# Side-chain replacements in a minibinder for an ArsR-type helix-turn-helix protein

The starting design was an 86-residue helical minibinder that lay with its first and fourth helices against an HTH ArsR-type domain-containing protein from Bacillota. All structures and binding outcomes described here were computed, and none was measured experimentally.

Target: MEVKTDAHKAYMIQKAQLIKAMAHPIRLCVLDELIQNGEKNVSQINDCMGVSQSNLSQHLSKLRDLGIVESTKLGNQIYYRCEREDVIAIVNVIMRGER

Starting design: MDDEQLDLIQFFDGLADALLAAFANGNSSESLEQALAALIQSDDEEAEQVAQDLARRFGGGDWRRFPRRDKRRLLRAFRRFLREPS

The predicted pose of the binder on its target:
Amino acid sequence: MEVKTDAHKAYMIQKAQLIKAMAHPIRLCVLDELIQNGEKNVSQINDCMGVSQSNLSQHLSKLRDLGIVESTKLGNQIYYRCEREDVIAIVNVIMRGER
Amino acid sequence: MDDEQLDLIQFFDGLADALLAAFANGNSSESLEQALAALIQSDDEEAEQVAQDLARRFGGGDWRRFPRRDKRRLLRAFRRFLREPS
Repeated sequence: MEVKTDAHKAYMIQKAQLIKAMAHPIRLCVLDELIQNGEKNVSQINDCMGVSQSNLSQHLSKLRDLGIVESTKLGNQIYYRCEREDVIAIVNVIMRGER
Repeated sequence: MDDEQLDLIQFFDGLADALLAAFANGNSSESLEQALAALIQSDDEEAEQVAQDLARRFGGGDWRRFPRRDKRRLLRAFRRFLREPS
């Protein structure tokens, strides 16, 4: 069955991929940490999470590849941040209700 | 993470899978696309009814037990998230 346009189909696939990436307990916690407490490197995020740094780095890379987080290299460290307001609104509803 | 948060994660995970099945995997349904279009164009009251229909379809837990205010915030955030640029 054809969708209305190829552009619409690609847009909805992209959005579904973003939703899928956010629908994960570890990735939501990472996003919540960055939203509430500002940009952090992998070690700083992991101090709050208690998962392996390798696992955390994989989650952050997935979020960055989808454009959910951005990163900046400062020296030998990579710092992550989440500034997309559409993502922030969804994460806040899931993680904090009215907060 | 509490049970409400896990229910919302399950709802979004199911919705994402349905969207990928519809648009990426060639299992698309015109009724799903029409329901999503109605959600994007609706006001808050219409959006709640459409969201309840979607939750029933995709198994995201008991949508009715979420606080009404949180449902409205979720629906507005979701509509904004899906809205295509004009």

Binder helix 1 ran along the target from Lys9 to Leu28 and also touched target Ile94, with binder Asp13 and Asp17 forming salt bridges to target Lys20. Binder helix 4 reached target Ala89, Val93 and Glu98, and the tail beyond it met target His8 and Tyr11. Each trial was made on, and compared with, the best design so far, called the template.

## Trial 1: Ala16→Tyr, Leu20→Trp, Ala24→Leu

Together, Ala16→Tyr, Leu20→Trp and Ala24→Leu were computed to be strongly unfavorable. In binder helix 1, Ala16 had rested against target Ile19 and Lys20, Leu20 against target Ala16, and Ala24 against target Ile13. No reliable complex emerged, perhaps because closely packed helices left little room for larger side chains.

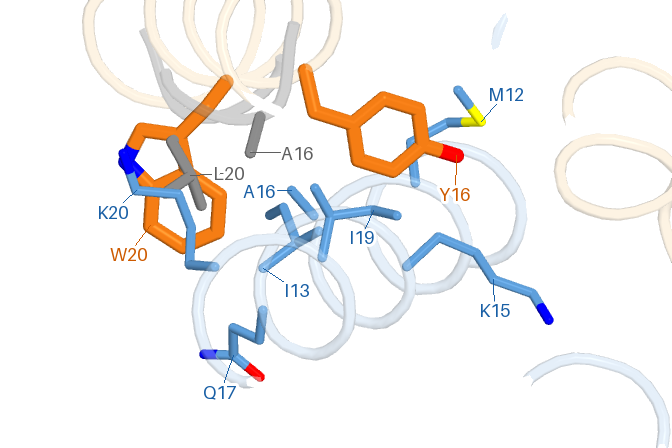
Ala16→Tyr and Leu20→Trp near target Ala16, Ile19 and Lys20, with old side chains gray, new ones orange and target residues blue. Throughout, dashed lines are the polar contacts of just the one model drawn; the discussion ignores those that don't recur across predictions.

## Trial 2: Asp70→Asn

Asp70→Asn left the prediction essentially unchanged. The helix 4 aspartate had sat near the like charge of target Glu98, and the neutral amide packed against that residue instead. Binder Arg73 lost its own contact with Glu98, possibly offsetting any relief. The replacement was not kept.

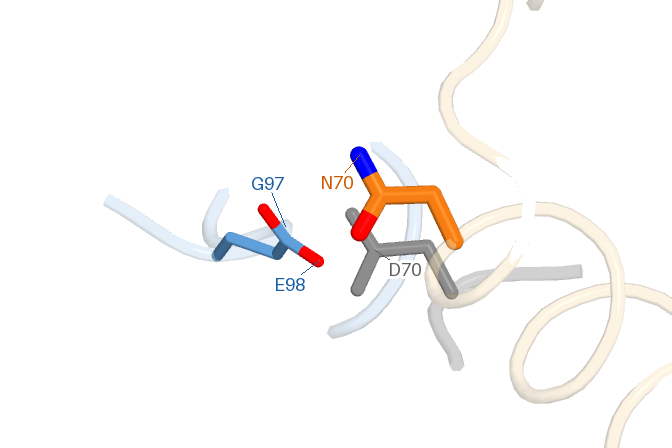
Asp70→Asn beside target Gly97 and Glu98.

## Trial 3: Ser28→Met, Arg73→Asp, Leu74→Tyr

The calculation heavily disfavored Ser28→Met with Arg73→Asp and Leu74→Tyr. Binder loop residue Ser28 had made no lasting contact, while in helix 4 Arg73 had touched target Glu98 and Leu74 target Val93. The variant could not be placed with confidence. Charge repulsion or crowding may have contributed, but the replacements were not separated.

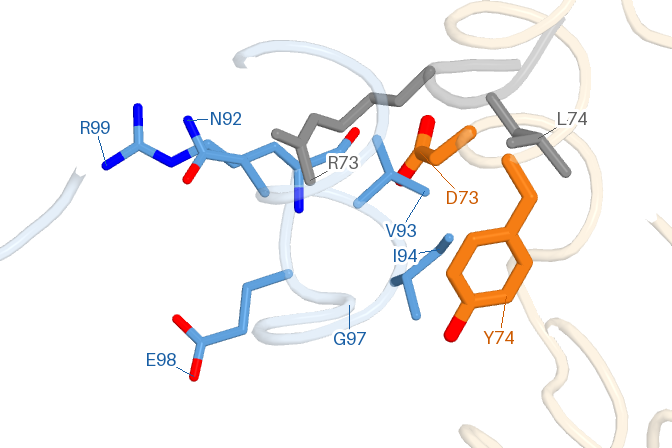
Arg73→Asp and Leu74→Tyr near target Val93, Glu98 and Arg99.

## Trial 4: Leu82→Glu

Leu82→Glu came out far behind in the prediction. The leucine, at the end of helix 4, had made a backbone hydrogen bond to target Tyr11, and the glutamate variant had no dependable binding mode. A carboxylate was probably poorly suited to the nonpolar surface around target Met12 and Ile19.

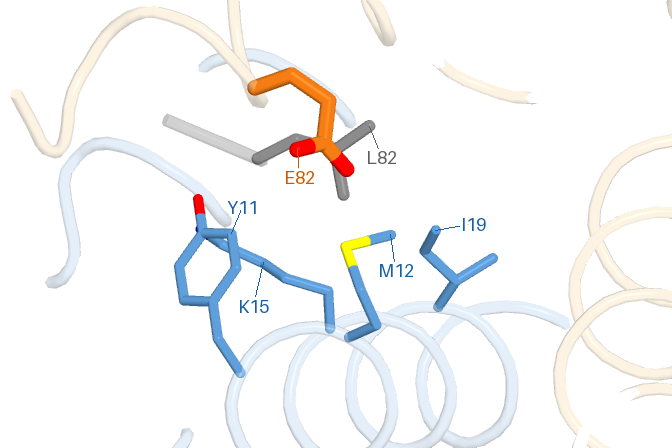
Leu82→Glu among target Tyr11, Met12, Lys15 and Ile19.

## Trial 5: Ile9→Phe, Ser28→Tyr, Arg83→Tyr

Combining Ile9→Phe, Ser28→Tyr and Arg83→Tyr was computed to be highly unfavorable. Binder Ile9 had nestled against target Ala23, Pro25 and Leu28, Ser28 had been free of steady contacts, and Arg83 had formed a backbone hydrogen bond to target Tyr11. The modelled placement became uncertain, and no single aromatic ring could be blamed.

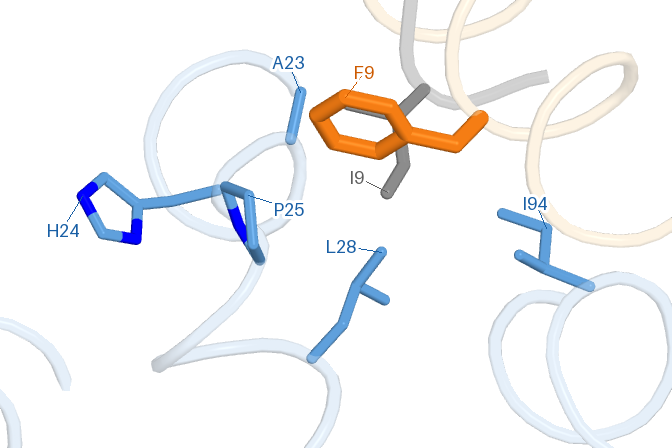
Ile9→Phe near target Ala23, Pro25 and Leu28.

## Trial 6: Leu82→Met

Leu82→Met was favored by the calculation and entered the template. Methionine kept the backbone hydrogen bond to target Tyr11 and added packing against target Met12 and Lys15. Its flexible, unbranched chain presumably reached nonpolar surface that leucine had missed.

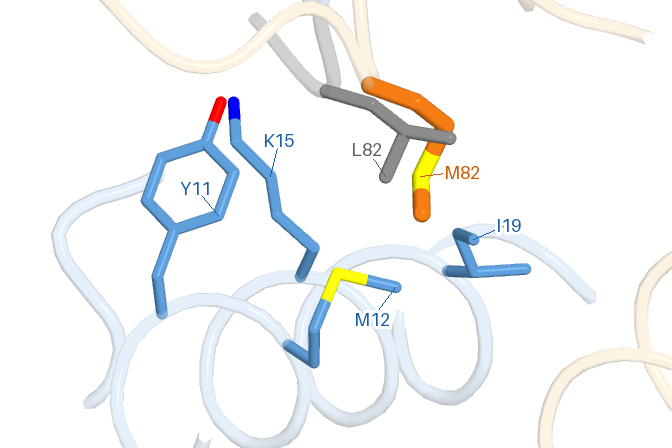
Leu82→Met among target Tyr11, Met12 and Lys15.

## Trial 7: Gln5→Glu

With Gln5→Glu, the design fell well behind in the prediction. In the template, this helix 1 glutamine had hydrogen-bonded to the backbone of target Ile94. Glutamate has nearly the same shape but cannot donate a hydrogen bond to a carbonyl, which may explain why no convincing complex was obtained.

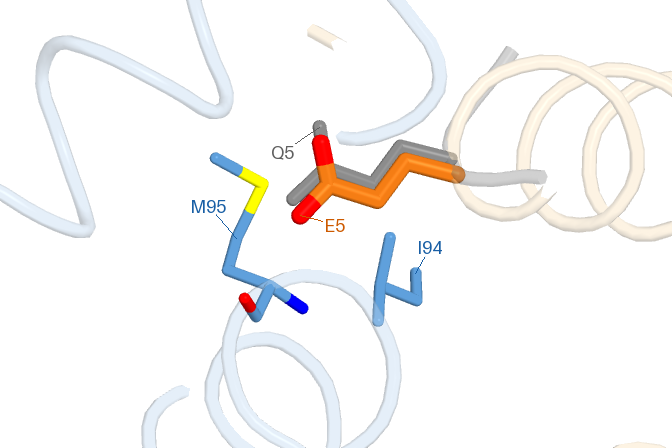
Gln5→Glu beside target Ile94 and Met95.

## Trial 8: Met1→Trp, Ile9→Phe, Glu84→Phe

Met1→Trp, Ile9→Phe and Glu84→Phe were jointly disfavored by a wide margin in the calculation. Binder Met1 had touched target Pro25 and Met95, Ile9 had covered target Ala23 to Pro25 and Leu28, and Glu84 had hydrogen-bonded to target His8. The new arrangement was unresolved. Phe9 was shared with trial 5, which cast suspicion on it without isolating its effect.

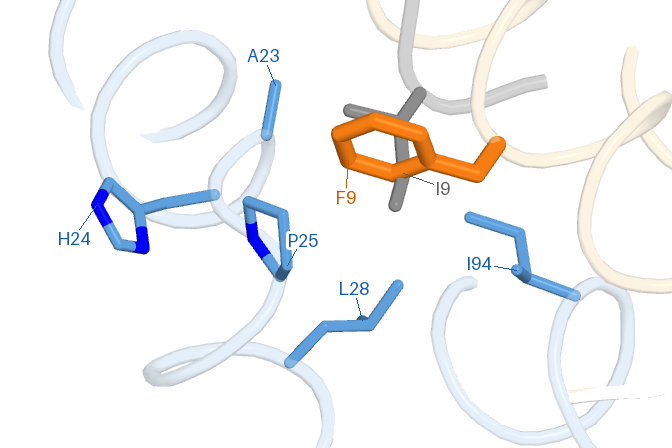
Ile9→Phe against target Ala23, His24, Pro25 and Leu28.

## Trial 9: Ala37→Glu

Ala37→Glu came out ahead in the prediction and was carried forward. The helix 2 alanine had made no persistent contact, whereas the longer, polar glutamate reached target His8 and hydrogen-bonded to it. Binder Ile40 also gained packing on target Met12, and Phe12 on target Ile90, so the benefit may have been partly indirect.

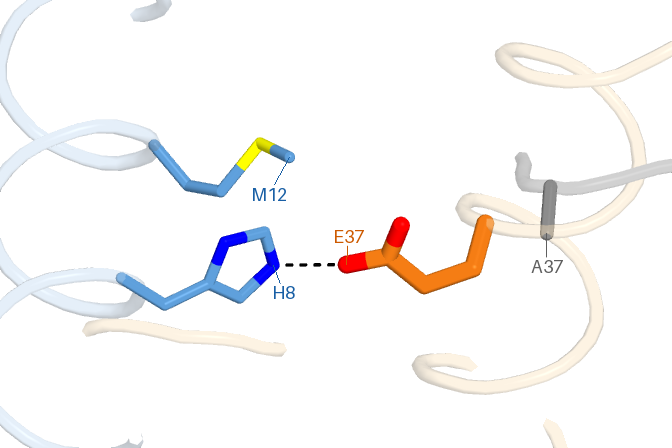
Ala37→Glu near target His8 and Met12.

## Trial 10: Arg73→Ala

Arg73→Ala was computed to be unfavorable. Alanine preserved the arginine's contact with target Val93 and also touched target Glu98, so local packing did not explain the result. Farther away, the contacts of binder Glu37 and Ile40 disappeared. Losing positive charge near Glu98 may also have mattered.

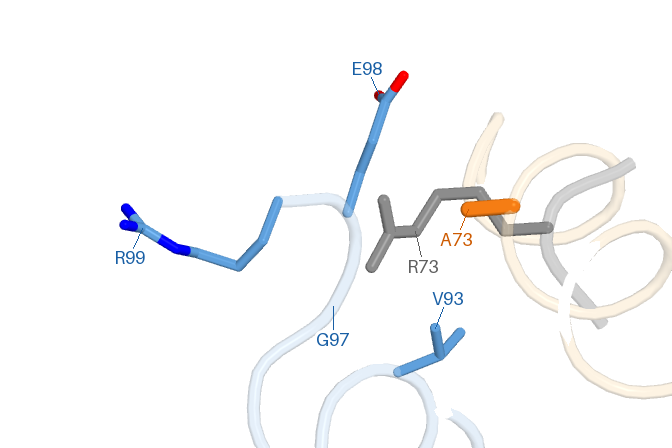
Arg73→Ala near target Val93, Glu98 and Arg99.

## Trial 11: Phe12→Leu, Ile40→Leu, Met82→Tyr

The set Phe12→Leu, Ile40→Leu and Met82→Tyr finished far behind in the prediction. Binder Leu12 kept target Ile19 and Ile94 but no longer reached Ile90, and Leu40 let go of target Met12. Binder Tyr82 added packing on target Ile19 but lacked the backbone hydrogen bond to Tyr11. Any of these losses could have contributed.

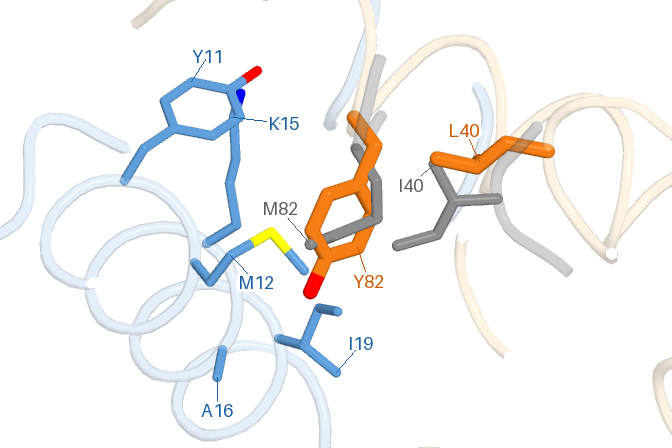
Met82→Tyr and Ile40→Leu around target Tyr11, Met12, Lys15 and Ile19.

## Trial 12: Ile9→Leu

The calculation strongly disfavored Ile9→Leu. Leucine still met target Ala23 and Pro25 but missed target Leu28. Binder Met1 shifted from Pro25 to Leu28, and binder Met82 lost its bond to target Tyr11. Since the two side chains are isomers, this site appeared to depend on isoleucine's branching as well as its hydrophobicity.

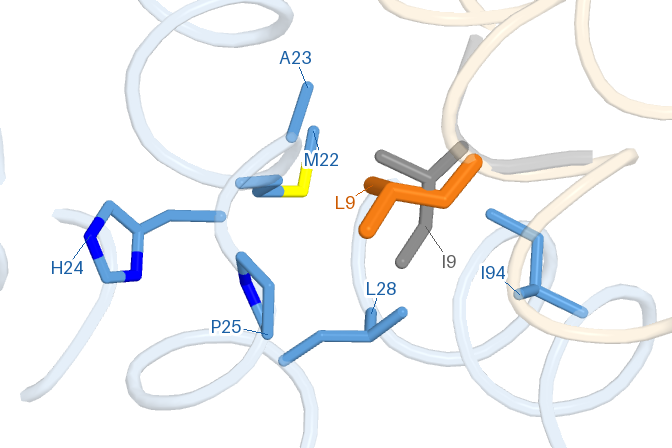
Ile9→Leu near target Ala23, Pro25 and Leu28.

## Trial 13: Arg69→Gln

Arg69→Gln came out behind in the prediction. The helix 4 arginine had formed a salt bridge with target Glu98, while the shorter, neutral glutamine found no steady partner. No other contact changed, making the lost charge pair the likeliest cause.

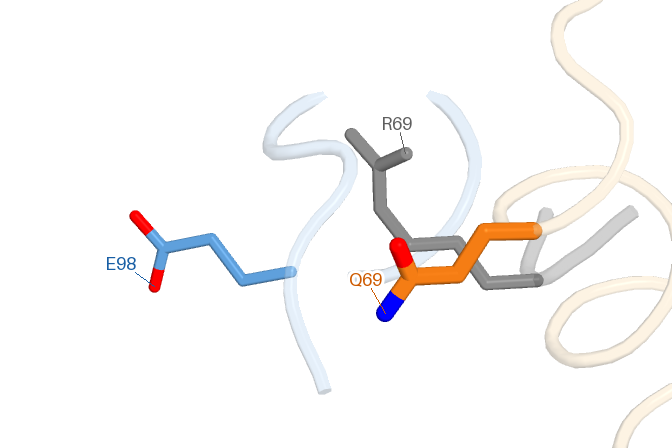
Arg69→Gln beside target Glu98.

## Trial 14: Phe81→Trp

Phe81→Trp was computed to be markedly unfavorable. The helix 4 phenylalanine had filled a pocket lined by target Lys15, Leu18, Ile19, Met22, Asp86 and Ile90. Tryptophan gained a hydrogen bond to the Asp86 backbone but lost both the Met22 contact and a backbone hydrogen bond to Lys15. The larger ring probably could not seat as deeply.

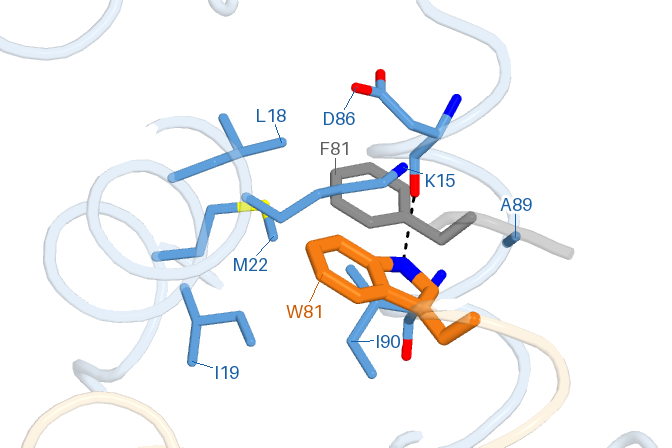
Phe81→Trp among target Lys15, Leu18, Ile19, Met22, Asp86 and Ile90.

## Trial 15: Ile9→Ser, Asp13→Ile, Glu37→Gly

Ile9→Ser, Asp13→Ile and Glu37→Gly together were sharply disfavored by the calculation. They removed the binder side chains that had packed around target Pro25, paired with target Lys20 and bonded to target His8, respectively. No trustworthy complex was modelled, and the cost could not be divided among them.

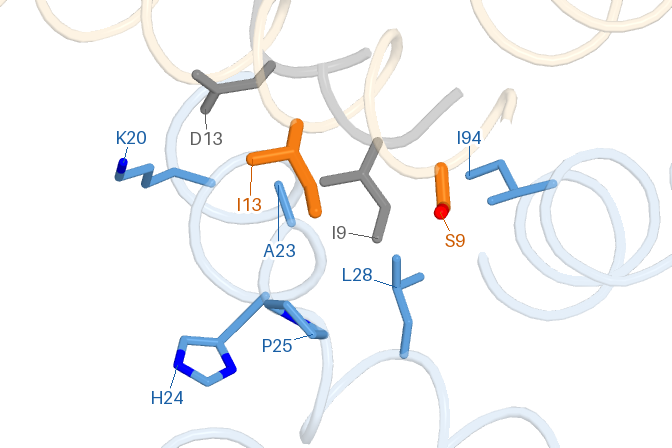
Ile9→Ser and Asp13→Ile near target Lys20, Ala23, Pro25 and Leu28.

## Trial 16: Phe23→Tyr, Ser29→Asp, Glu84→Ser

Phe23→Tyr, Ser29→Asp and Glu84→Ser were computed to be favorable as a group, and all were retained. Binder Tyr23 packed on target Lys9 and Met12 as phenylalanine had, and loop position 29 still had no steady contact. In the binder tail, Glu84 had only grazed target Tyr11, whereas the small, polar Ser84 hydrogen-bonded with target Tyr11, Lys15 and Asp86. Binder Asp2 and Glu4 gained salt bridges to target Arg96, while Glu37 lost its bond to target His8. The tail network was a plausible source of the gain, but it was not tested alone.

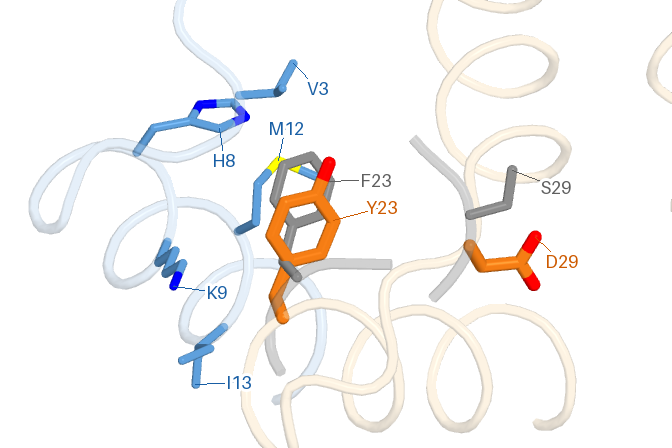
Phe23→Tyr and Ser29→Asp, with target His8, Lys9, Met12 and Ile13.

## The final design

The best design was that of trial 16, carrying Phe23→Tyr, Ser29→Asp, Ala37→Glu, Leu82→Met and Glu84→Ser. It came out far ahead of the starting design in the prediction, with a confidently modelled interface.

Final design: MDDEQLDLIQFFDGLADALLAAYANGNSDESLEQALEALIQSDDEEAEQVAQDLARRFGGGDWRRFPRRDKRRLLRAFRRFMRSPS

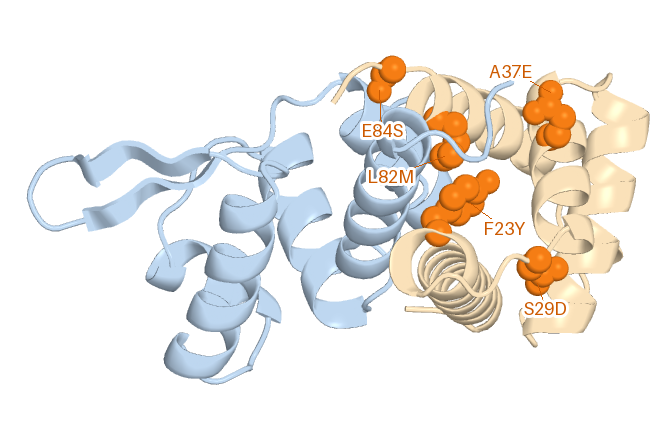
The final complex, with the target pale blue, the binder pale orange and side chains that differ from the start as orange spheres.

## What the predictions favor against this target

The predictions favored closely fitted nonpolar side chains at the core: isoleucine at binder position 9 against target Ala23, Pro25 and Leu28, phenylalanine at 81 in the pocket around target Met22, and methionine at 82 against target Met12 and Lys15. Leu9, Trp81 and Glu82 were each strongly disfavored. Grouped replacements suggested, less firmly, keeping binder Phe12 and avoiding extra bulk at positions 16, 20 and 24.

Around this core, the calculation preferred a hydrogen-bond donor at binder position 5, facing the backbone of target Ile94 and Met95, and arginines at 69 and 73 near target Glu98. Glutamate was preferred to alanine at 37, although neither its bond to target His8 nor the Arg69 salt bridge appeared in the final model. That model also paired binder Asp13 and Asp17 with target Lys20 and placed a small polar residue at 84, though these features were never tested singly.